# Nanobody substitutions against a Campylobacter beta-lactamase

The target was beta-lactamase from Campylobacter mucosalis.

Target sequence: MRKFLFFAIFVSAFGFDIDDLDKGMDALRKEDYKTAFEIFHIGCEADDALACEELGMMYVNNEVPSELDAREQKAKIGLEYFLKSCEKLEYMNACDDIVSLKGEFMPLFGAEIFNRASKKYDELLTEFKSDTNTSE

Starting nanobody, numbered sequentially rather than by an antibody scheme: EVQLAESGGGLVEPGGSLRLSCAASGRTSGIVAMGWGRQAPGKQRELVATIFRNGTTDYVDSVKGRFTISRDNAKNTVYLQMNSLKPEDTAVYYCNAVVFRTPYDVVTSWGQGTQVTVSS

Folding the sequences together gives this model.
Amino acid sequence: MRKFLFFAIFVSAFGFDIDDLDKGMDALRKEDYKTAFEIFHIGCEADDALACEELGMMYVNNEVPSELDAREQKAKIGLEYFLKSCEKLEYMNACDDIVSLKGEFMPLFGAEIFNRASKKYDELLTEFKSDTNTSE
Amino acid sequence: EVQLAESGGGLVEPGGSLRLSCAASGRTSGIVAMGWGRQAPGKQRELVATIFRNGTTDYVDSVKGRFTISRDNAKNTVYLQMNSLKPEDTAVYYCNAVVFRTPYDVVTSWGQGTQVTVSS
Repeated sequence: MRKFLFFAIFVSAFGFDIDDLDKGMDALRKEDYKTAFEIFHIGCEADDALACEELGMMYVNNEVPSELDAREQKAKIGLEYFLKSCEKLEYMNACDDIVSLKGEFMPLFGAEIFNRASKKYDELLTEFKSDTNTSE
Repeated sequence: EVQLAESGGGLVEPGGSLRLSCAASGRTSGIVAMGWGRQAPGKQRELVATIFRNGTTDYVDSVKGRFTISRDNAKNTVYLQMNSLKPEDTAVYYCNAVVFRTPYDVVTSWGQGTQVTVSS
């Protein structure tokens, strides 16, 4: 693990923050999917793992305006955003989101992706517990 | 951002049982874990039970085998089944949720608390 990656990530996070994420969540709640998509797409391009997760969720929930109506194509695109969030950006909730797709999408995606996501979640959870194991 | 609503506390005799419930609302997609803490008068708050998104659980040693945490993911509700209650279990029980605020940082939200009294 290299410390320099953490410092670079902190610098890039200044361009998309929790206030921006909250605006996207507000748009979703109002079913303003165009606005939500634009916000989360900008956030995911800026390597915000929470924005990537939300964008993936919009694809899976069929909440993205798209010329492609096929459920399978939207699910494939959603998986790619979840994989960025889970594997590249190491956000453990996105790894669990992939695992949760197993029931509906096993035939389309095969078992390997779900096993890999489950393993990544467990690794990240172990690190999370180690980092946050303090008295409260 | 995340609101927690607890219920199920009360007065019970030693050896009795209670079931606590906690419903989460708001930005629940960011939740890492939900659980329970407790605080007896004059003592520090202690974590009691935690359940993570993958269903794994952690307990403080003093409640292992007696308390069980579980979750209904469809409703974002966690439960604490408390069996074989002892006077030492008397405390205010607080639901909590650990929530990602940013990709690098979490915050813990706490409920208002529900009193559990084991009297003898």

All structures and effects on binding described here were computed by a prediction model, and none was measured in a laboratory.

## The end of CDR1 and the charged residues of CDR2

In round 1, A33S ranked better than the starting design. Neither the old alanine nor the new serine at this CDR1 position kept a consistent contact with the target, so the contacts did not explain the gain. The added hydroxyl may have influenced how the loop sat. This variant became the parent, the design on which further substitutions were made.

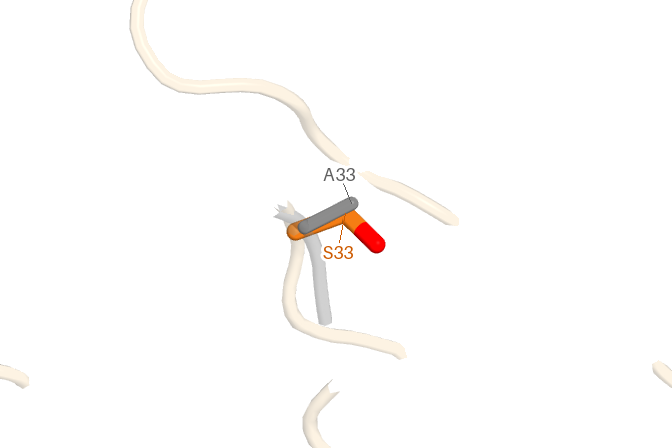
A33S is shown with the old side chain in gray and the new one in orange, with no target residue (otherwise blue) near enough to draw. These views use one predicted model apiece and draw its polar contacts as dashes; the text goes by what most predictions agree on, which may be fewer bonds.

Round 2 tried D58E in CDR2, and predicted binding was about the same. Glutamate preserved the salt bridge that aspartate had made with target Lys129, suggesting that this charge pair could accommodate an extra methylene. Binder framework residue Lys75 also gained a salt bridge with target Asp96, without evident benefit. The parent kept Asp58.

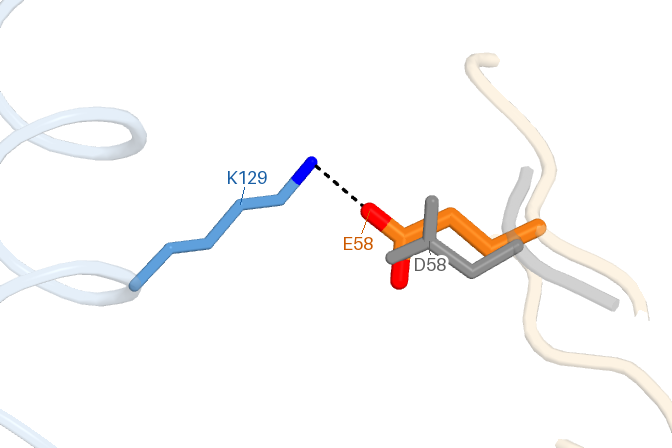
D58E is shown beside target Lys129.

R53I, in round 3, was predicted to weaken binding and was dropped. In CDR2, Arg53 had formed a salt bridge with target Asp96, a hydrogen bond to Asn93 and a backbone hydrogen bond to Tyr121. Isoleucine still lay against these residues but made none of those bonds, and binder Ser29 and Asn54 lost hydrogen bonds too. New contacts elsewhere did not compensate, which suggested that this acidic patch favored a long, positively charged hydrogen bond donor.

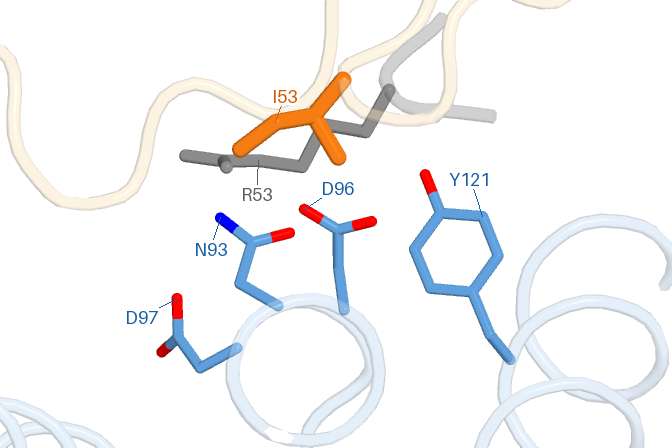
R53I is shown with target Asn93, Asp96, Asp97 and Tyr121.

## The middle of CDR1 and the edge of CDR2

With S29T in round 4, predicted affinity was essentially unchanged, and the parent retained serine. Both residues at this CDR1 position made a hydrogen bond to target Glu54 and a backbone hydrogen bond to target Asn93. Threonine preserved the hydroxyl, and its extra methyl apparently added little.

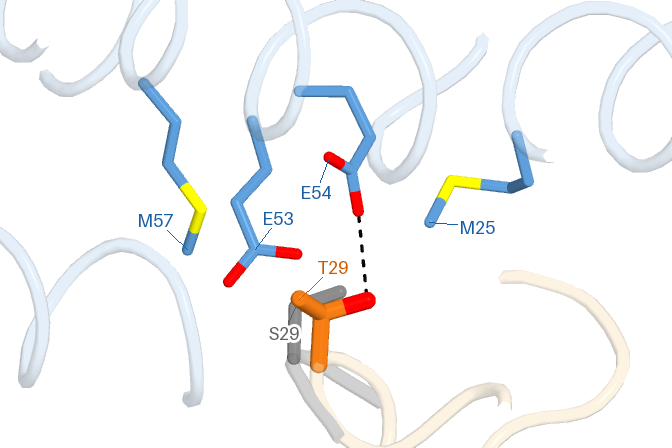
S29T is shown among target Met25, Glu53, Glu54 and Met57.

Round 5 brought I31V, also in CDR1, which ranked level with the parent and was not kept. Valine retained isoleucine's backbone hydrogen bond to target Asn93. Since the interaction involved the main chain, trimming a carbon from the side chain probably mattered little.

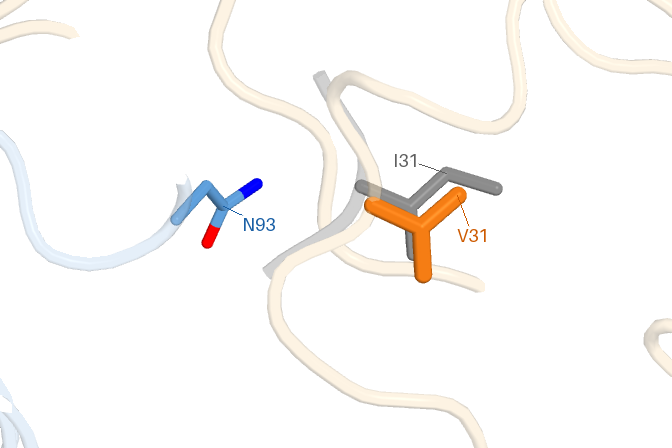
I31V is shown next to target Asn93.

T56M left predicted binding about where it was in round 6. Threonine at this CDR2 position only grazed target Leu125 and Lys129, and methionine did likewise. The longer, more hydrophobic side chain found no additional surface to cover, and Thr56 stayed in the parent.

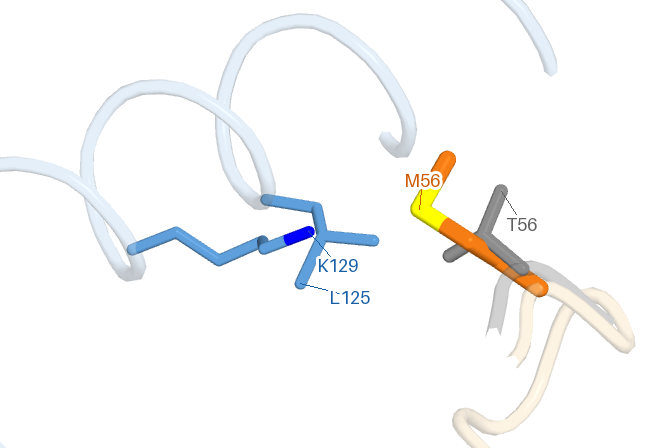
T56M is shown with target Leu125 and Lys129.

In round 7, G30Y in CDR1 ranked about the same as the parent. Glycine had only brushed target Tyr91 and Asn93, whereas tyrosine hydrogen bonded to target Glu54. However, binder Ser29 lost its own bond to that glutamate, and binder Arg27 exchanged packing against target Met25 for a salt bridge with Asp22. The gains and losses may have cancelled, and glycine was retained.

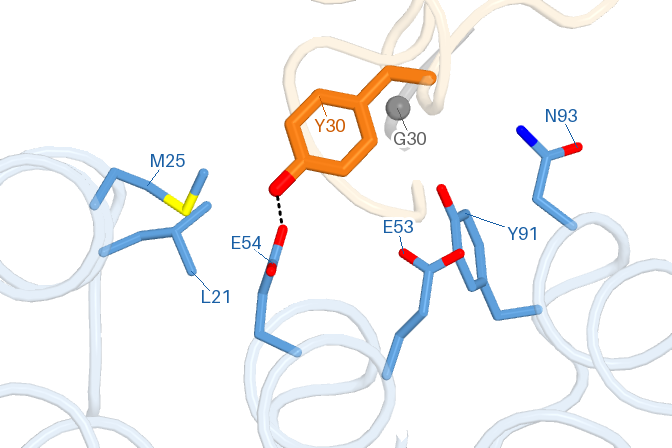
G30Y is shown with target Leu21, Met25, Glu53, Glu54, Tyr91 and Asn93.

## The aromatic side chains of CDR3 and CDR2

Round 8 tested F100Y in CDR3, with no appreciable change in predicted affinity. Phenylalanine had rested against target Tyr91, Met92, Asn93 and Phe128. Tyrosine kept the contacts from Tyr91 through Asn93 and traded Phe128 for Leu50. The shared six-membered ring seemed sufficient, with no advantage from the hydroxyl, and the parent was unchanged.

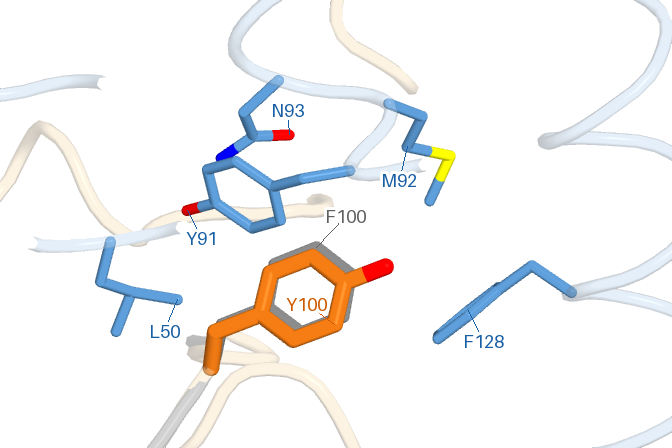
F100Y is shown against target Leu50, Tyr91, Met92, Asn93 and Phe128.

The F100I variant of round 9 was expected to be a weaker binder and was set aside. Isoleucine touched target Leu50 and Tyr91 but lost Met92, Asn93 and Phe128. Binder Val98 picked up target Phe128, while binder Arg53 stopped packing against target Asp96. Hydrophobicity alone appeared insufficient, perhaps because a short, branched side chain could not cover the same surface as a flat ring.

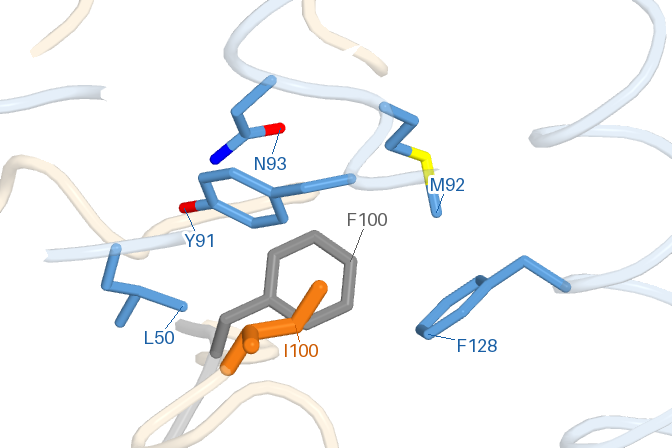
F100I is shown with target Leu50, Tyr91, Met92, Asn93 and Phe128.

For F52L in round 10, predicted binding was comparable to the parent's. Leucine at this CDR2 position kept phenylalanine's contact with target Leu125 but not with Lys129. Nearby, binder Arg53 lost its hold on target Tyr121 and binder Asn54 its hydrogen bond to target Asp122, while binder Pro103 gained target Tyr91. The contacts did not make clear why those losses cost so little. Phenylalanine stayed.

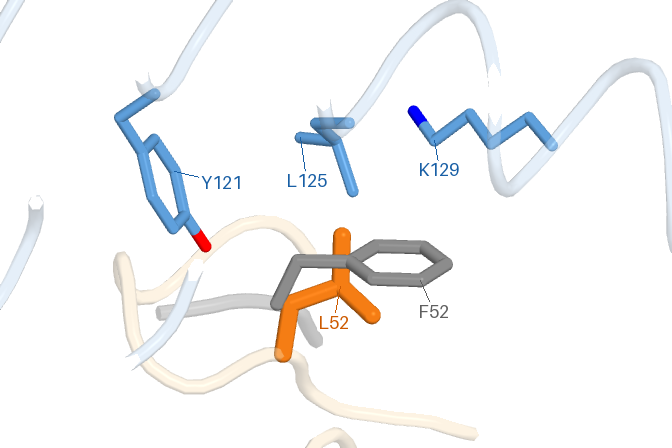
F52L is shown near target Tyr121, Leu125 and Lys129.

## CDR1 beside target Glu54 and Met92

S29N made no real difference to the ranking in round 11 and was not carried forward. Asparagine reproduced serine's hydrogen bond to target Glu54 and the backbone bond to Asn93, although binder Arg27 lost contact with target Met25. Serine, threonine and asparagine thus seemed interchangeable here as compact hydrogen bond donors facing a carboxylate.

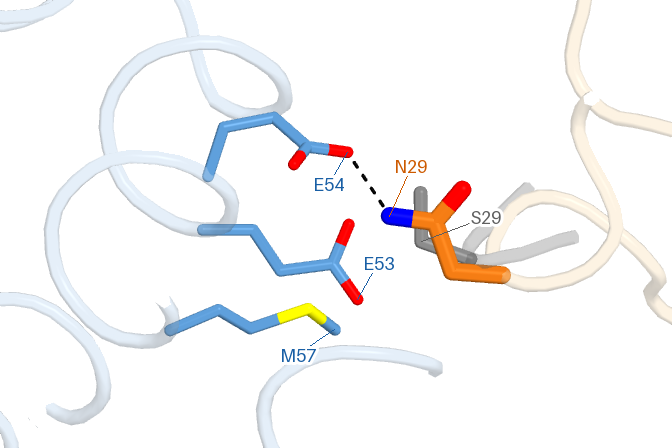
S29N is shown with target Glu53, Glu54 and Met57.

Round 12 introduced V32A in CDR1, and predicted binding was much stronger. Valine had touched target Met92 and Phe128, whereas alanine touched only Phe128. Elsewhere, binder Lys75 gained a salt bridge with target Asp96, and binder Pro103 settled against target Tyr91. Each of those contacts had appeared earlier without an improvement, so neither was a clear explanation. Possibly the smaller side chain relieved crowding and let the surrounding loops fit better. A33S+V32A became the parent.

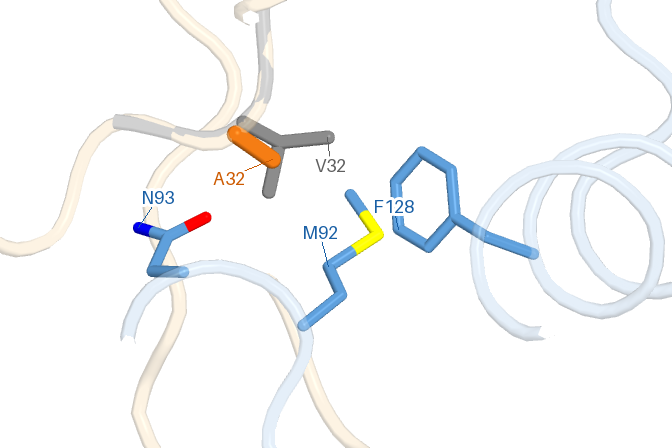
V32A is shown beside target Met92, Asn93 and Phe128.

## The target surfaces around Tyr121, Met25 and Asn93

In round 13, N54Y ranked far worse than the parent and was discarded. Asparagine in CDR2 had lain against target Tyr121 and hydrogen bonded to Asp122. Tyrosine kept the Tyr121 contact and reached target Val99, but lost the hydrogen bond. Binder Arg53 also lost its packing and backbone bond with Tyr121, and binder Lys75 its salt bridge. The bulky ring probably disturbed this polar network, and binder Glu1 additionally came close to the like-charged target Asp22.

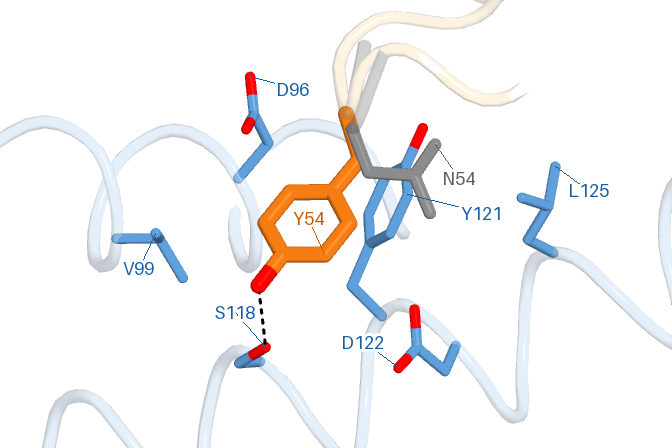
N54Y is shown among target Asp96, Val99, Ser118, Tyr121, Asp122 and Leu125.

Predicted affinity held steady with G30W in round 14. Where glycine had hardly engaged the target, tryptophan spread over its Ile18, Leu21, Met25 and Leu50 and hydrogen bonded to Glu54. Meanwhile, binder Arg27 left target Leu21 and paired with Asp22, and binder Pro103 lost target Leu50. Like tyrosine before it, the large ring seemed partly to take over its neighbors' contacts. The parent kept glycine.

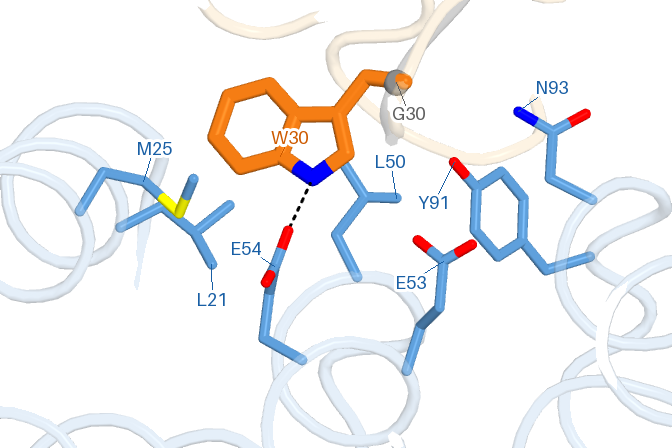
G30W is shown with nearby target residues including Leu21, Met25, Leu50 and Glu54.

F100W, in round 15, was predicted to weaken binding and was not adopted. Tryptophan preserved phenylalanine's contacts with target Tyr91, Met92 and Phe128, but replaced the packing against Asn93 with a hydrogen bond. Binder Pro103 also lost target Tyr91. The larger indole may have fitted this part of CDR3 less well, despite its added polar interaction.

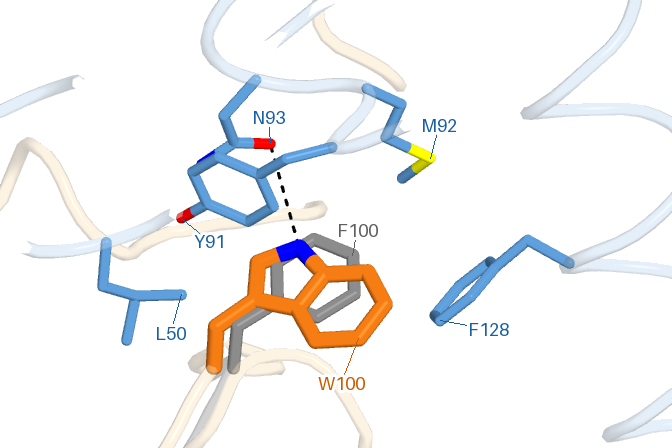
F100W is shown against target Leu50, Tyr91, Met92, Asn93 and Phe128.

Round 16 tried F100T, and predicted affinity was far lower. Threonine touched target Tyr91 and Phe128 and hydrogen bonded to Tyr91, but gave up Met92 and Asn93. In CDR1, Ser29 lost its backbone bond to target Asn93, and Arg27 its packing against target Leu21 and Met25. A small polar residue apparently could not replace the ring, and phenylalanine remained. Every substitution here that ranked worse had lost packing against Asn93, which the tolerated tyrosine had preserved.

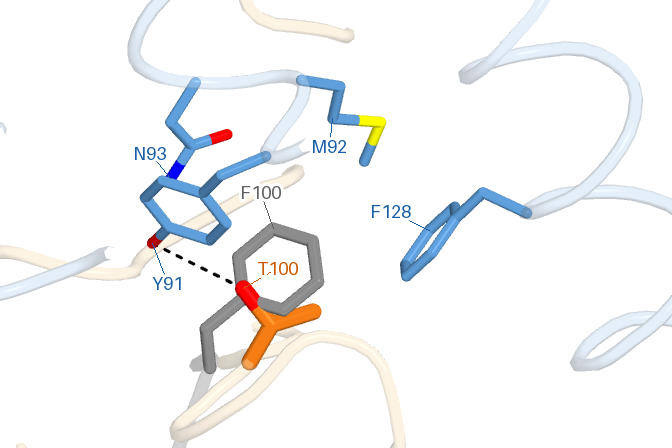
F100T is shown with target Tyr91, Met92, Asn93 and Phe128.

With N54F in round 17, the nanobody was expected to be a much weaker binder, and the parent stood. The variant could not be placed reliably on the target, so its contacts were unknown. Phenylalanine's side chain cannot supply asparagine's hydrogen bond to target Asp122, and together with N54Y, the result suggested that a large aromatic ring was poorly suited to this CDR2 position.

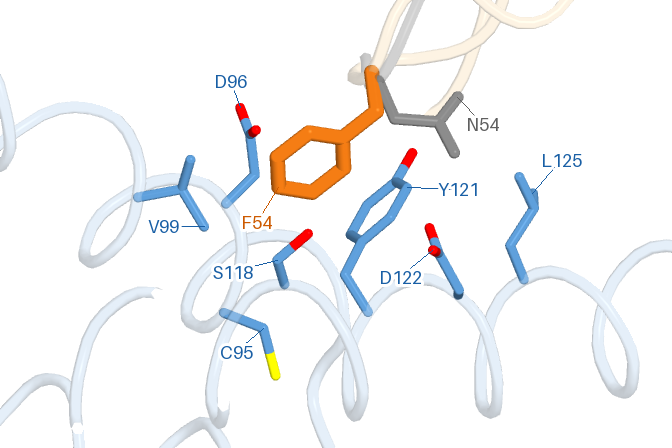
N54F is overlaid on the parent's pose, with target residues including Asp96, Val99, Tyr121 and Asp122.

## The whole interface and what the target wants

The best design overall was A33S+V32A, which ranked far better than the starting nanobody and had a confidently predicted interface.

Final sequence: EVQLAESGGGLVEPGGSLRLSCAASGRTSGIASMGWGRQAPGKQRELVATIFRNGTTDYVDSVKGRFTISRDNAKNTVYLQMNSLKPEDTAVYYCNAVVFRTPYDVVTSWGQGTQVTVSS

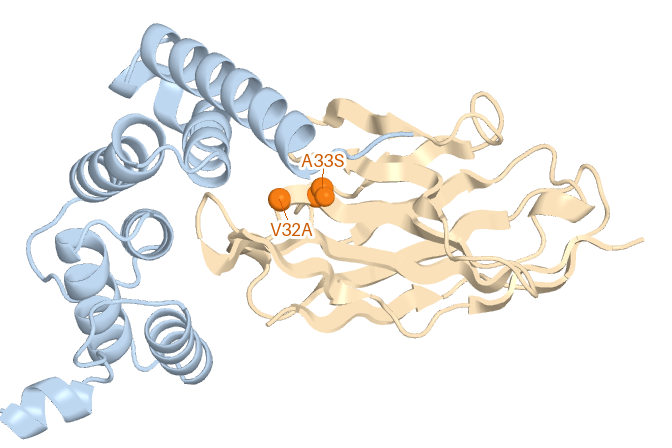
The final complex is shown with the target in pale blue, the binder in pale orange and the V32A and A33S side chains as orange spheres.

The predictions favored a polar CDR2 against the target's acidic residues. In the final design, binder Arg53 paired with target Asp96 and Asp97, and binder Asn54 hydrogen bonded to target Asp122, with both resting against Tyr121. In CDR3, the preference at position 100 was for phenylalanine or tyrosine, whose ring could lie across target Tyr91, Met92 and Asn93.

In CDR1, the predictions favored alanine over valine at position 32, beside target Phe128, and serine over alanine at 33, although neither substitution added a direct contact. Other binder positions were more permissive: 29 accepted each compact hydrogen bond donor tried, 31 accepted valine, 52 leucine, and 58 either acidic residue opposite target Lys129.

The choices to avoid, according to the predictions, were isoleucine at binder position 53, aromatic rings at 54, and smaller branched residues or tryptophan at 100. Extra bulk at 30 or 56 brought no predicted advantage, even where it covered more of the target.